# Meeting the Histidine Face of an HPt Domain

The most distinctive residue of this site is a histidine. HPt domains typically use one such histidine to accept and pass on a phosphoryl group. Here it sits on a helical surface among small residues, with charged and greasy patches to either side. The target is an HPt domain-containing protein from Desulfovibrionaceae, and the binder is a minibinder of 63 residues.

Target sequence: MTGTTTPPPAPSPSVDARPAINAEWLTRMQTEKSAFLGRLFEVFLQDEPARMEALATAVNTRDLKQVAYLAHSLKGAAATMAMERLRDACRGLEFAAKGEGNLGAWLAAVLREADLVFATIRDNIP

Starting binder: SNDHLIDYSKDPFFRRAKVLIEGEILQVKDPETRKRFLKMLSDAKSYKDLNKLLREMDEVAKQ

A model of the two together, with the target as the first chain:
Amino acid sequence: MTGTTTPPPAPSPSVDARPAINAEWLTRMQTEKSAFLGRLFEVFLQDEPARMEALATAVNTRDLKQVAYLAHSLKGAAATMAMERLRDACRGLEFAAKGEGNLGAWLAAVLREADLVFATIRDNIP
Amino acid sequence: SNDHLIDYSKDPFFRRAKVLIEGEILQVKDPETRKRFLKMLSDAKSYKDLNKLLREMDEVAKQ
Repeated sequence: MTGTTTPPPAPSPSVDARPAINAEWLTRMQTEKSAFLGRLFEVFLQDEPARMEALATAVNTRDLKQVAYLAHSLKGAAATMAMERLRDACRGLEFAAKGEGNLGAWLAAVLREADLVFATIRDNIP
Repeated sequence: SNDHLIDYSKDPFFRRAKVLIEGEILQVKDPETRKRFLKMLSDAKSYKDLNKLLREMDEVAKQ
């Protein structure tokens, strides 16, 4: 019935070999739309730390509707910028908030993946 | 599944990304293509909608 929507296994960063941002996407954007990419990166660095703080607060207060909302929204933002690992961590946190998954473990995964994205962006700002 | 029901107007990145995408659309030289993309942007209510628009903008830029 819904087997394709089962939660991902508990987060394990050591098994995900993908870069923080999809390499083909990043190279294309740097080659074809570098100014636009730079502005998107700036906005992401400016706006997303506050979202991470709000997400941690929602998890710590067990505000599950807010966790699901913020995780879903961040998943969407990550998808637009080919941040595949962060997107998947957000999907895991969203699922945990809607079900019986481990909120703490999934929050830690989201924060860890966001830090990797931030570092990657800083290394690639023109 | 529920993506079309979420109100992204309170998502700061969604809002600011739309502003940046508008700036890109305004550089499109063909007036009918520019008008079409502006309509798609105005109608975009989700990241799925933005991604579709960005892919179409990319396809036009390759022509």

The histidine is the target's H72. In the starting design, the binder's loop residues D3 and Y8 hydrogen-bond to it. Helix 1 of the binder crosses the target's F36, L40, V43 and D47, while helix 3 covers G76, A77 and T80 and reaches R28. Every structure and every binding effect described here is computed; nothing has been measured, so whether any of these designs binds is unknown. Each step below starts from the best design so far.

## The loop beside the histidine

What is the expected effect of K10W + D11T on binding? Both positions are in the binder's first loop. K10 only grazes the target's Y69, but D11 forms a salt bridge with R51 and a hydrogen bond to S73. The pair is expected to diminish binding severely, and the best design so far stays. The model finds no dependable placement for the variant, so there are no new contacts to read. A likely factor is charge: threonine is neutral and cannot pair with R51.

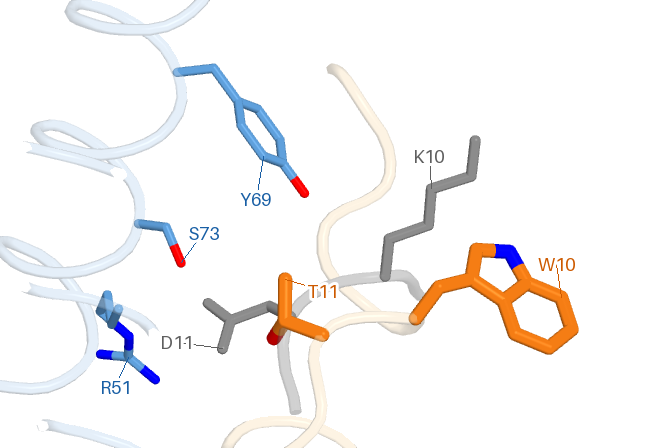
Close-up of K10W + D11T, with the old side chains in gray, the new ones in orange and the target's R51, Y69 and S73 in blue. Throughout, dashed lines are the polar contacts of just the one model drawn; a bond that most other predictions lack is treated as absent in the text.

## Helix 3 over the small residues

How is binding affected by Y47F + L54F? On the binder's helix 3, Y47 lies over the target's G76, A77 and T80, and L54 rests on F36. The predicted answer is negatively, and by a wide margin, so neither swap is kept. F47 still covers G76 and A77 but loses T80, while F54 gains W25 and M29 beside F36. More contact at one position does not rescue the pair. Losing tyrosine's polar hydroxyl may contribute, though the contacts don't settle it.

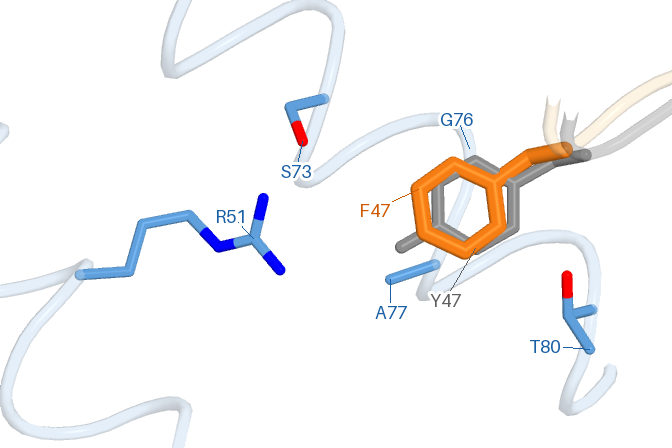
Close-up of Y47F, with the target's R51, S73, G76, A77 and T80.

Will D7H + Y47I + N51D let the binder engage the target more strongly? D7, in the loop, lightly touches Y69; Y47 covers G76, A77 and T80; N51, one helical turn along, also meets T80. No, far less strongly, according to the prediction, and the best design so far is unchanged. No trustworthy arrangement emerges. Isoleucine lacks the flat aromatic ring of Y47, which may matter, but three swaps made together cannot be told apart.

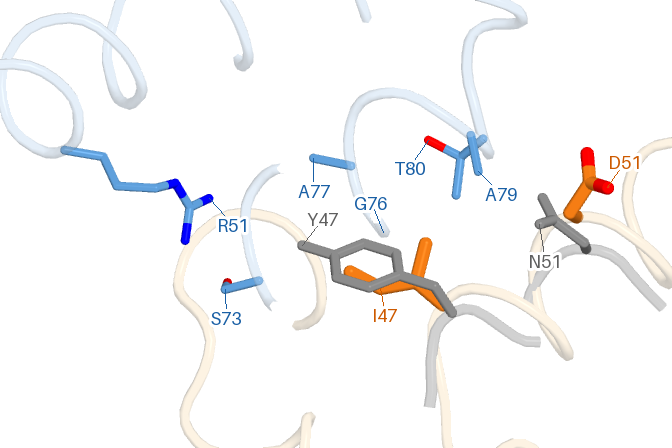
Close-up of Y47I + N51D, with the target's R51, S73, G76, A77, A79 and T80.

With respect to the target, is the E24K + Y47E + N51H variant predicted to improve on the best design so far? E24, on helix 1, rests against F36, while Y47 and N51 hold their places over G76, A77 and T80. No: it is predicted to be a large step backward, and it is set aside. Its binding pose is too uncertain to interpret. One plausible problem is that E47 puts a charge where an aromatic ring had covered small, largely nonpolar residues.

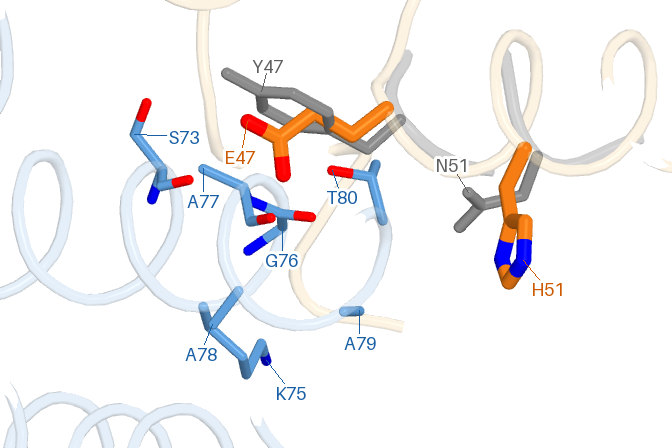
Close-up of Y47E + N51H, laid onto the earlier design's pose, with the target's S73, K75, G76, A77, A78, A79 and T80.

## Charged positions on the loop and helix 1

What is the expected effect of D11G + E24T? D11 brings its salt bridge to R51 and its hydrogen bond to S73; E24 brings its packing on F36. The combination is expected to weaken binding greatly, so both original residues remain. Once more, the model cannot place the variant with confidence. Glycine has no side chain to offer R51, which is a reasonable partial explanation, but E24T may share the blame.

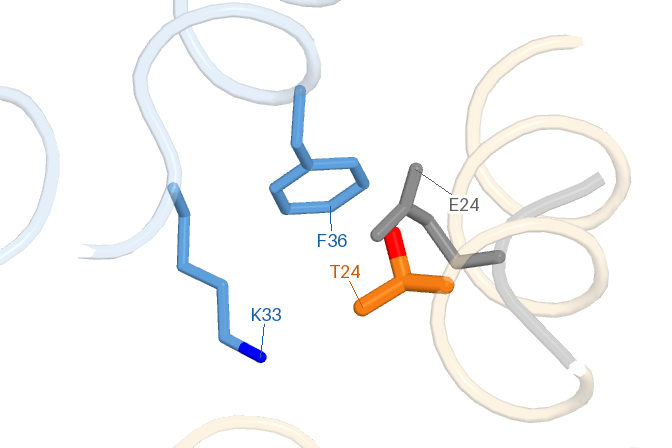
Close-up of E24T, with the target's K33 and F36.

How does binding respond to D11F + R16E? D11 again pairs with R51 and S73. R16, on helix 1, packs on V43 and D47, hydrogen-bonds to Q46 and forms a salt bridge with D47. The predicted response is strongly negative, and the swaps are dropped. No reliable pose is available. The charges suggest why: F11 cannot pair with R51, and E16 would bring a negative charge toward the already negative D47.

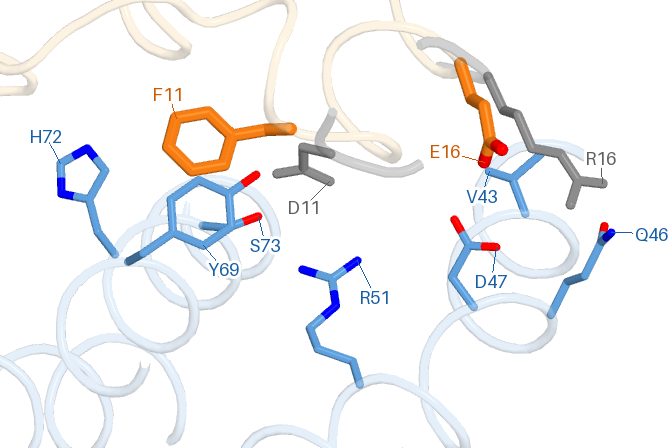
Close-up of D11F + R16E, with the target's V43, Q46, D47, R51, Y69, H72 and S73.

Do K10L + L20V + Y47H let the binder hold the target more tightly? K10 grazes Y69, L20 on helix 1 packs on F36, R39 and L40, and Y47 covers G76, A77 and T80. No, less tightly, the model predicts, and the best design so far stands. L10 still only brushes Y69, and V20 keeps all of L20's partners. H47 loses T80, while the binder's unchanged D58 gains a salt bridge with K33. Histidine's smaller ring may cover this patch less well, but the trio leaves that unproven.

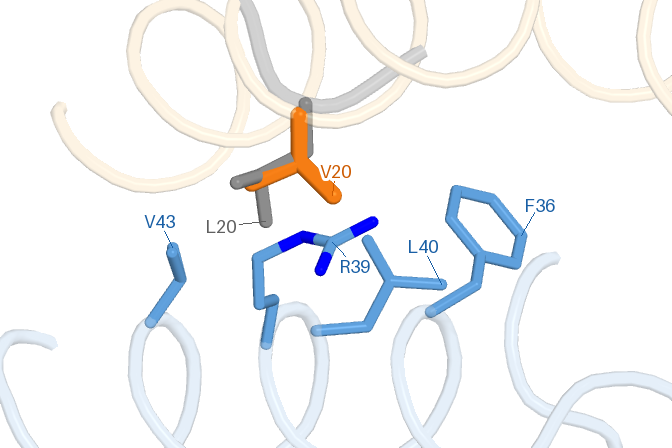
Close-up of L20V, with the target's F36, R39, L40 and V43.

## The R28 corner and the middle of helix 1

Is H4A + D58V predicted to be an improvement on the best design so far? H4, in the loop, has no steady contact with the target. D58, near the end of helix 3, forms a salt bridge with R28. Yes, a clear improvement is predicted, and both swaps are carried forward. V58 now packs on R28, and E24 gains a salt bridge with R39, although the binder's K62 comes close to R28 with the same charge. The new E24 pairing may help offset the lost one, but the contacts do not fully explain the gain.

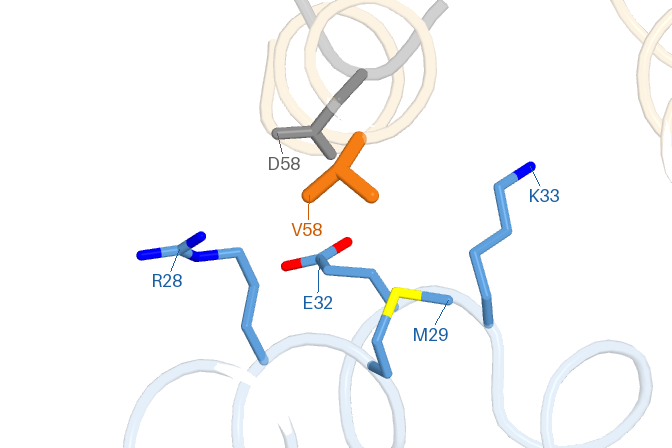
Close-up of D58V, with the target's R28, M29, E32 and K33.

What should P12A + L20M do to binding? P12, at the start of helix 1, scarcely meets D47, and L20 packs on F36, R39 and L40. The pair is expected to diminish binding, so P12 and L20 stay. A12 touches D47 as lightly as before. M20 keeps R39 and adds V43 but gives up F36 and L40, while E24 gains packing on K33. Losing those two nonpolar partners is a likely cost, though P12A is not tested separately.

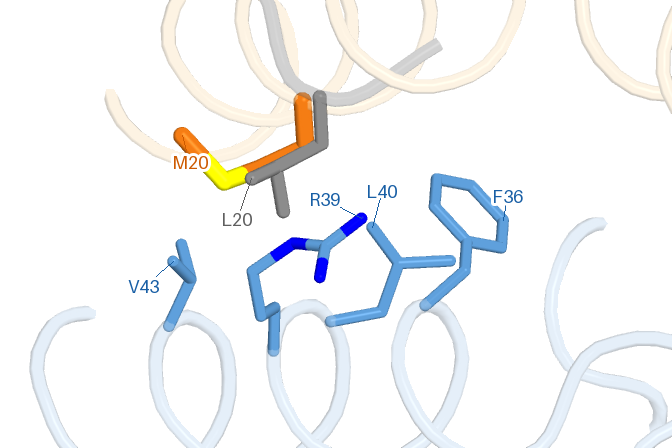
Close-up of L20M, with the target's F36, R39, L40 and V43.

How is binding affected by R16Y + V58L? R16 meets V43, Q46 and D47, including a salt bridge with D47, and V58 packs on R28. Very negatively, by prediction, and neither swap is adopted. Y16 still packs on V43 and D47 but loses the hydrogen bond and the salt bridge. L58 shifts to M29, and I6 in the loop loses Y69. Uncharged tyrosine cannot replace arginine's pairing with D47, a probable part of the loss.

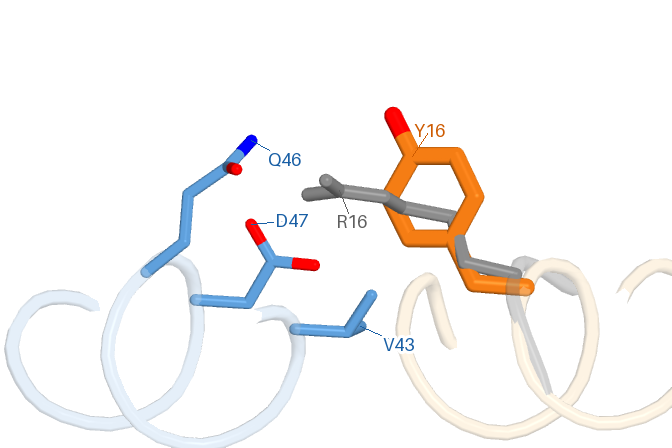
Close-up of R16Y, with the target's V43, Q46 and D47.

## The D47 end of helix 1

Will P12R + K62A let the binder engage the target more strongly? P12 barely reaches D47, and K62, near the end of helix 3, sits close to the like-charged R28. Yes, more strongly, the prediction says, and this becomes the best design so far. R12 packs on D47 and forms a salt bridge with it, while A62 only brushes R28 and E32. Both changes make sense as charge matching: one adds an attraction and the other removes a likely repulsion. Their separate shares are unknown.

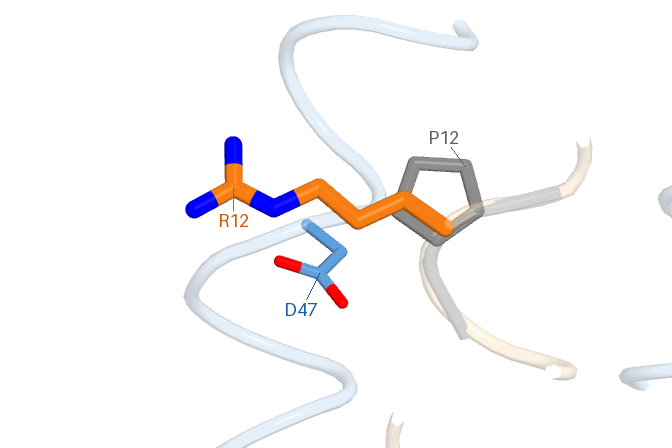
Close-up of P12R, with the target's D47.

Is the R12Y + V58T variant predicted to be a step up? R12 has its packing and salt bridge with D47, and V58 packs on R28 and E32. No, it is predicted to be a long step backward, and R12 and V58 remain. Y12 hardly reaches D47, and T58 keeps R28 but loses E32. The missing charge at position 12 is a plausible contributor, with V58T a possible second one.

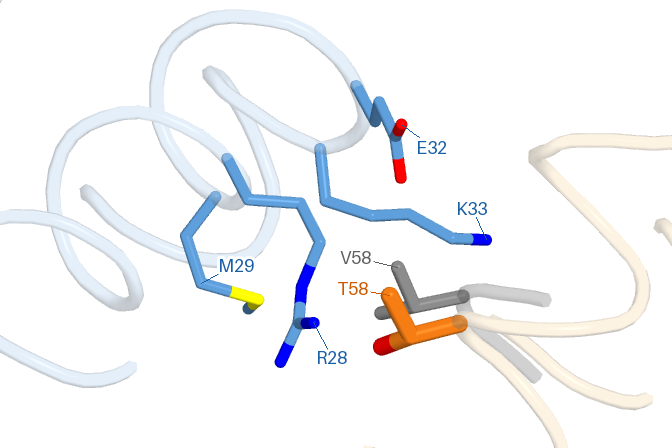
Close-up of V58T, with the target's R28, M29, E32 and K33.

What is the expected effect of D11S + E24F + A61H? D11 pairs with R51 and S73; E24 now forms a salt bridge with K33 and packs on F36; A61, on helix 3, lightly touches E32 and K33. Binding is expected to fall sharply, and all three swaps are rejected. The predicted complex is too unsettled to show new contacts. S11 and F24 both remove negative charges that had faced positive target residues, which may explain much of the result.

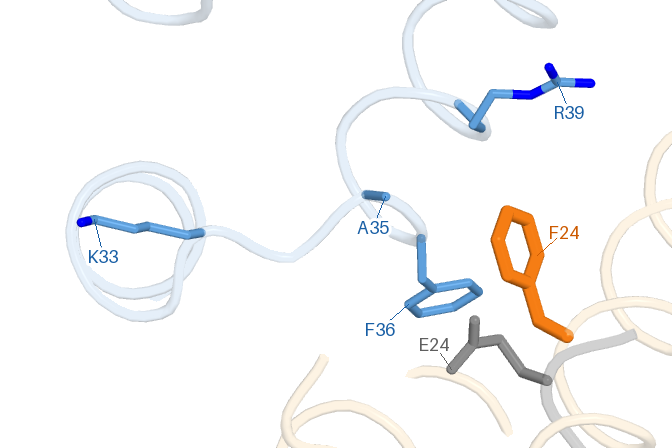
Close-up of E24F, with the target's K33, A35, F36 and R39.

## The greasy middle and its edges

How do A17L + T33I + L54I affect binding? A17, on helix 1, lightly touches L40; T33, on helix 2, has no steady contact; L54 packs on F36. Positively, the model predicts, and all three swaps are carried forward. L17 lightly touches F36, L40 and T80, I54 keeps F36, Y47 adds S73 and A62 adds E32. Against that, D11 loses its hydrogen bond to S73, F13 loses L40 and N51 loses its hydrogen bond to T80. With gains and losses so mixed, the contacts don't explain the improvement.

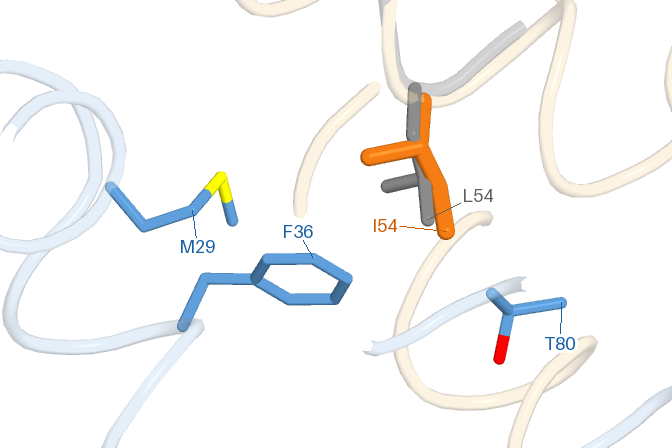
Close-up of L54I, with the target's M29, F36 and T80.

Will D3A + I21E + V58Y give the binder a stronger hold? D3 hydrogen-bonds to H72, I21 on helix 1 packs on F36, and V58 packs on R28, M29 and E32. No, a much weaker one is predicted, and the best design so far stays put. The pose shifts, and none of the three new residues makes a steady contact. Y8 also loses its hydrogen bond to H72, L20 loses V43 and E24 loses R39. Placing charged glutamate against F36 is a likely fault, but not an isolated one.

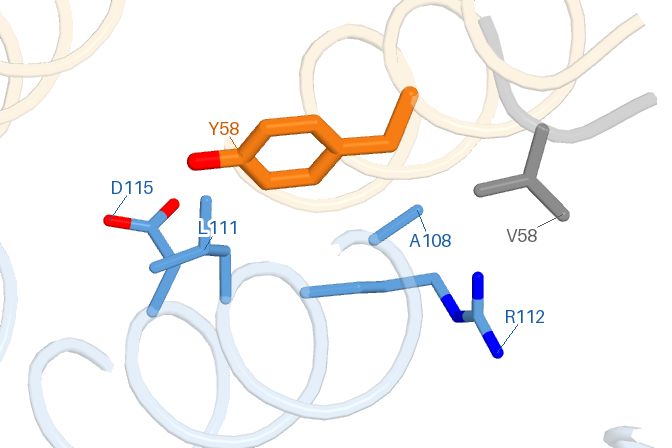
Close-up of V58Y, with the old binder laid onto the new pose and the target's A108, L111, R112 and D115.

Is Y47K + M57E predicted to be better than the best design so far? Y47 covers S73, G76, A77 and T80, while M57, further along helix 3, just touches K33. No, far worse is the prediction, and both swaps are discarded. E57 does form a salt bridge with K33, and D11 regains its hydrogen bond to S73. But K47 keeps only G76, D7 loses its backbone hydrogen bond to Y69, and Y8 no longer packs on S73. Replacing a broad ring with a flexible charged chain probably costs more than the new salt bridge returns.

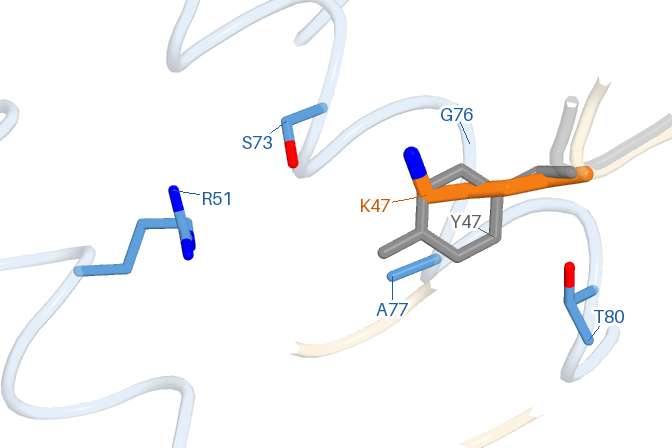
Close-up of Y47K, with the target's R51, S73, G76, A77 and T80.

What is the expected effect of D3S + Y47W? D3 hydrogen-bonds to H72, and Y47 covers S73, G76, A77 and T80. The pair is expected to diminish binding, so D3 and Y47 are kept. S3 makes no steady contact, and W47 retains G76, A77 and T80 but not S73. The D7 and Y8 contacts with Y69 and S73 disappear too. Losing D3's link to H72 and fitting a bulkier ring at 47 are both possible causes.

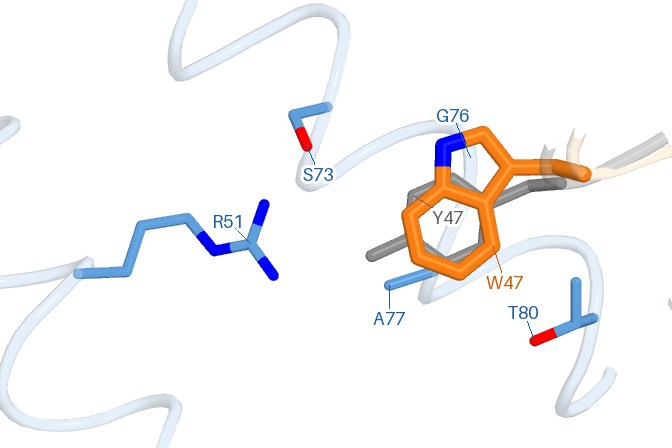
Close-up of Y47W, with the target's R51, S73, G76, A77 and T80.

## What this target wants from a binder

The overall best is the design that gained A17L + T33I + L54I, on top of H4A + D58V and P12R + K62A. It is predicted to be far better than the start.

Final binder: SNDALIDYSKDRFFRRLKVLIEGEILQVKDPEIRKRFLKMLSDAKSYKDLNKLIREMVEVAAQ

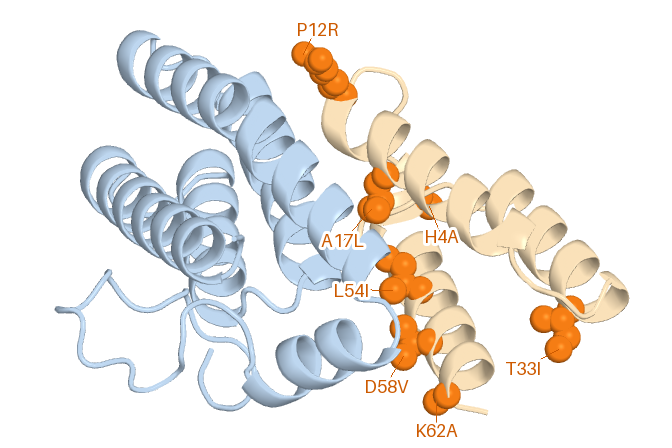
The whole final complex, with the target in pale blue, the binder in pale orange and the side chains that differ from the start as orange spheres.

The predictions favor a binder that matches this face patch by patch. Near the histidine, they favor an acidic D3 for H72 and an acidic D11 for R51. Every swap at these two positions appears in a losing step, always with company.

Along helix 1, positive side chains at 12 and 16 suit D47, and a negative one at 24 suits K33 and R39. Between them, L20 and I21 offer nonpolar surface to F36 and its neighbors; a charge at 21 looks risky.

On helix 3, tyrosine at 47 is the most consistent preference. Phenylalanine, isoleucine, glutamate, histidine, lysine and tryptophan all appear in losing steps, though never alone. At 54 isoleucine is compatible with F36, and at 58 valine is favored over the alternatives tried, again only in combinations.

What to avoid is neutralizing or reversing a charge that already has a partner, placing like charges together, and trusting a single new contact to repay several lost ones.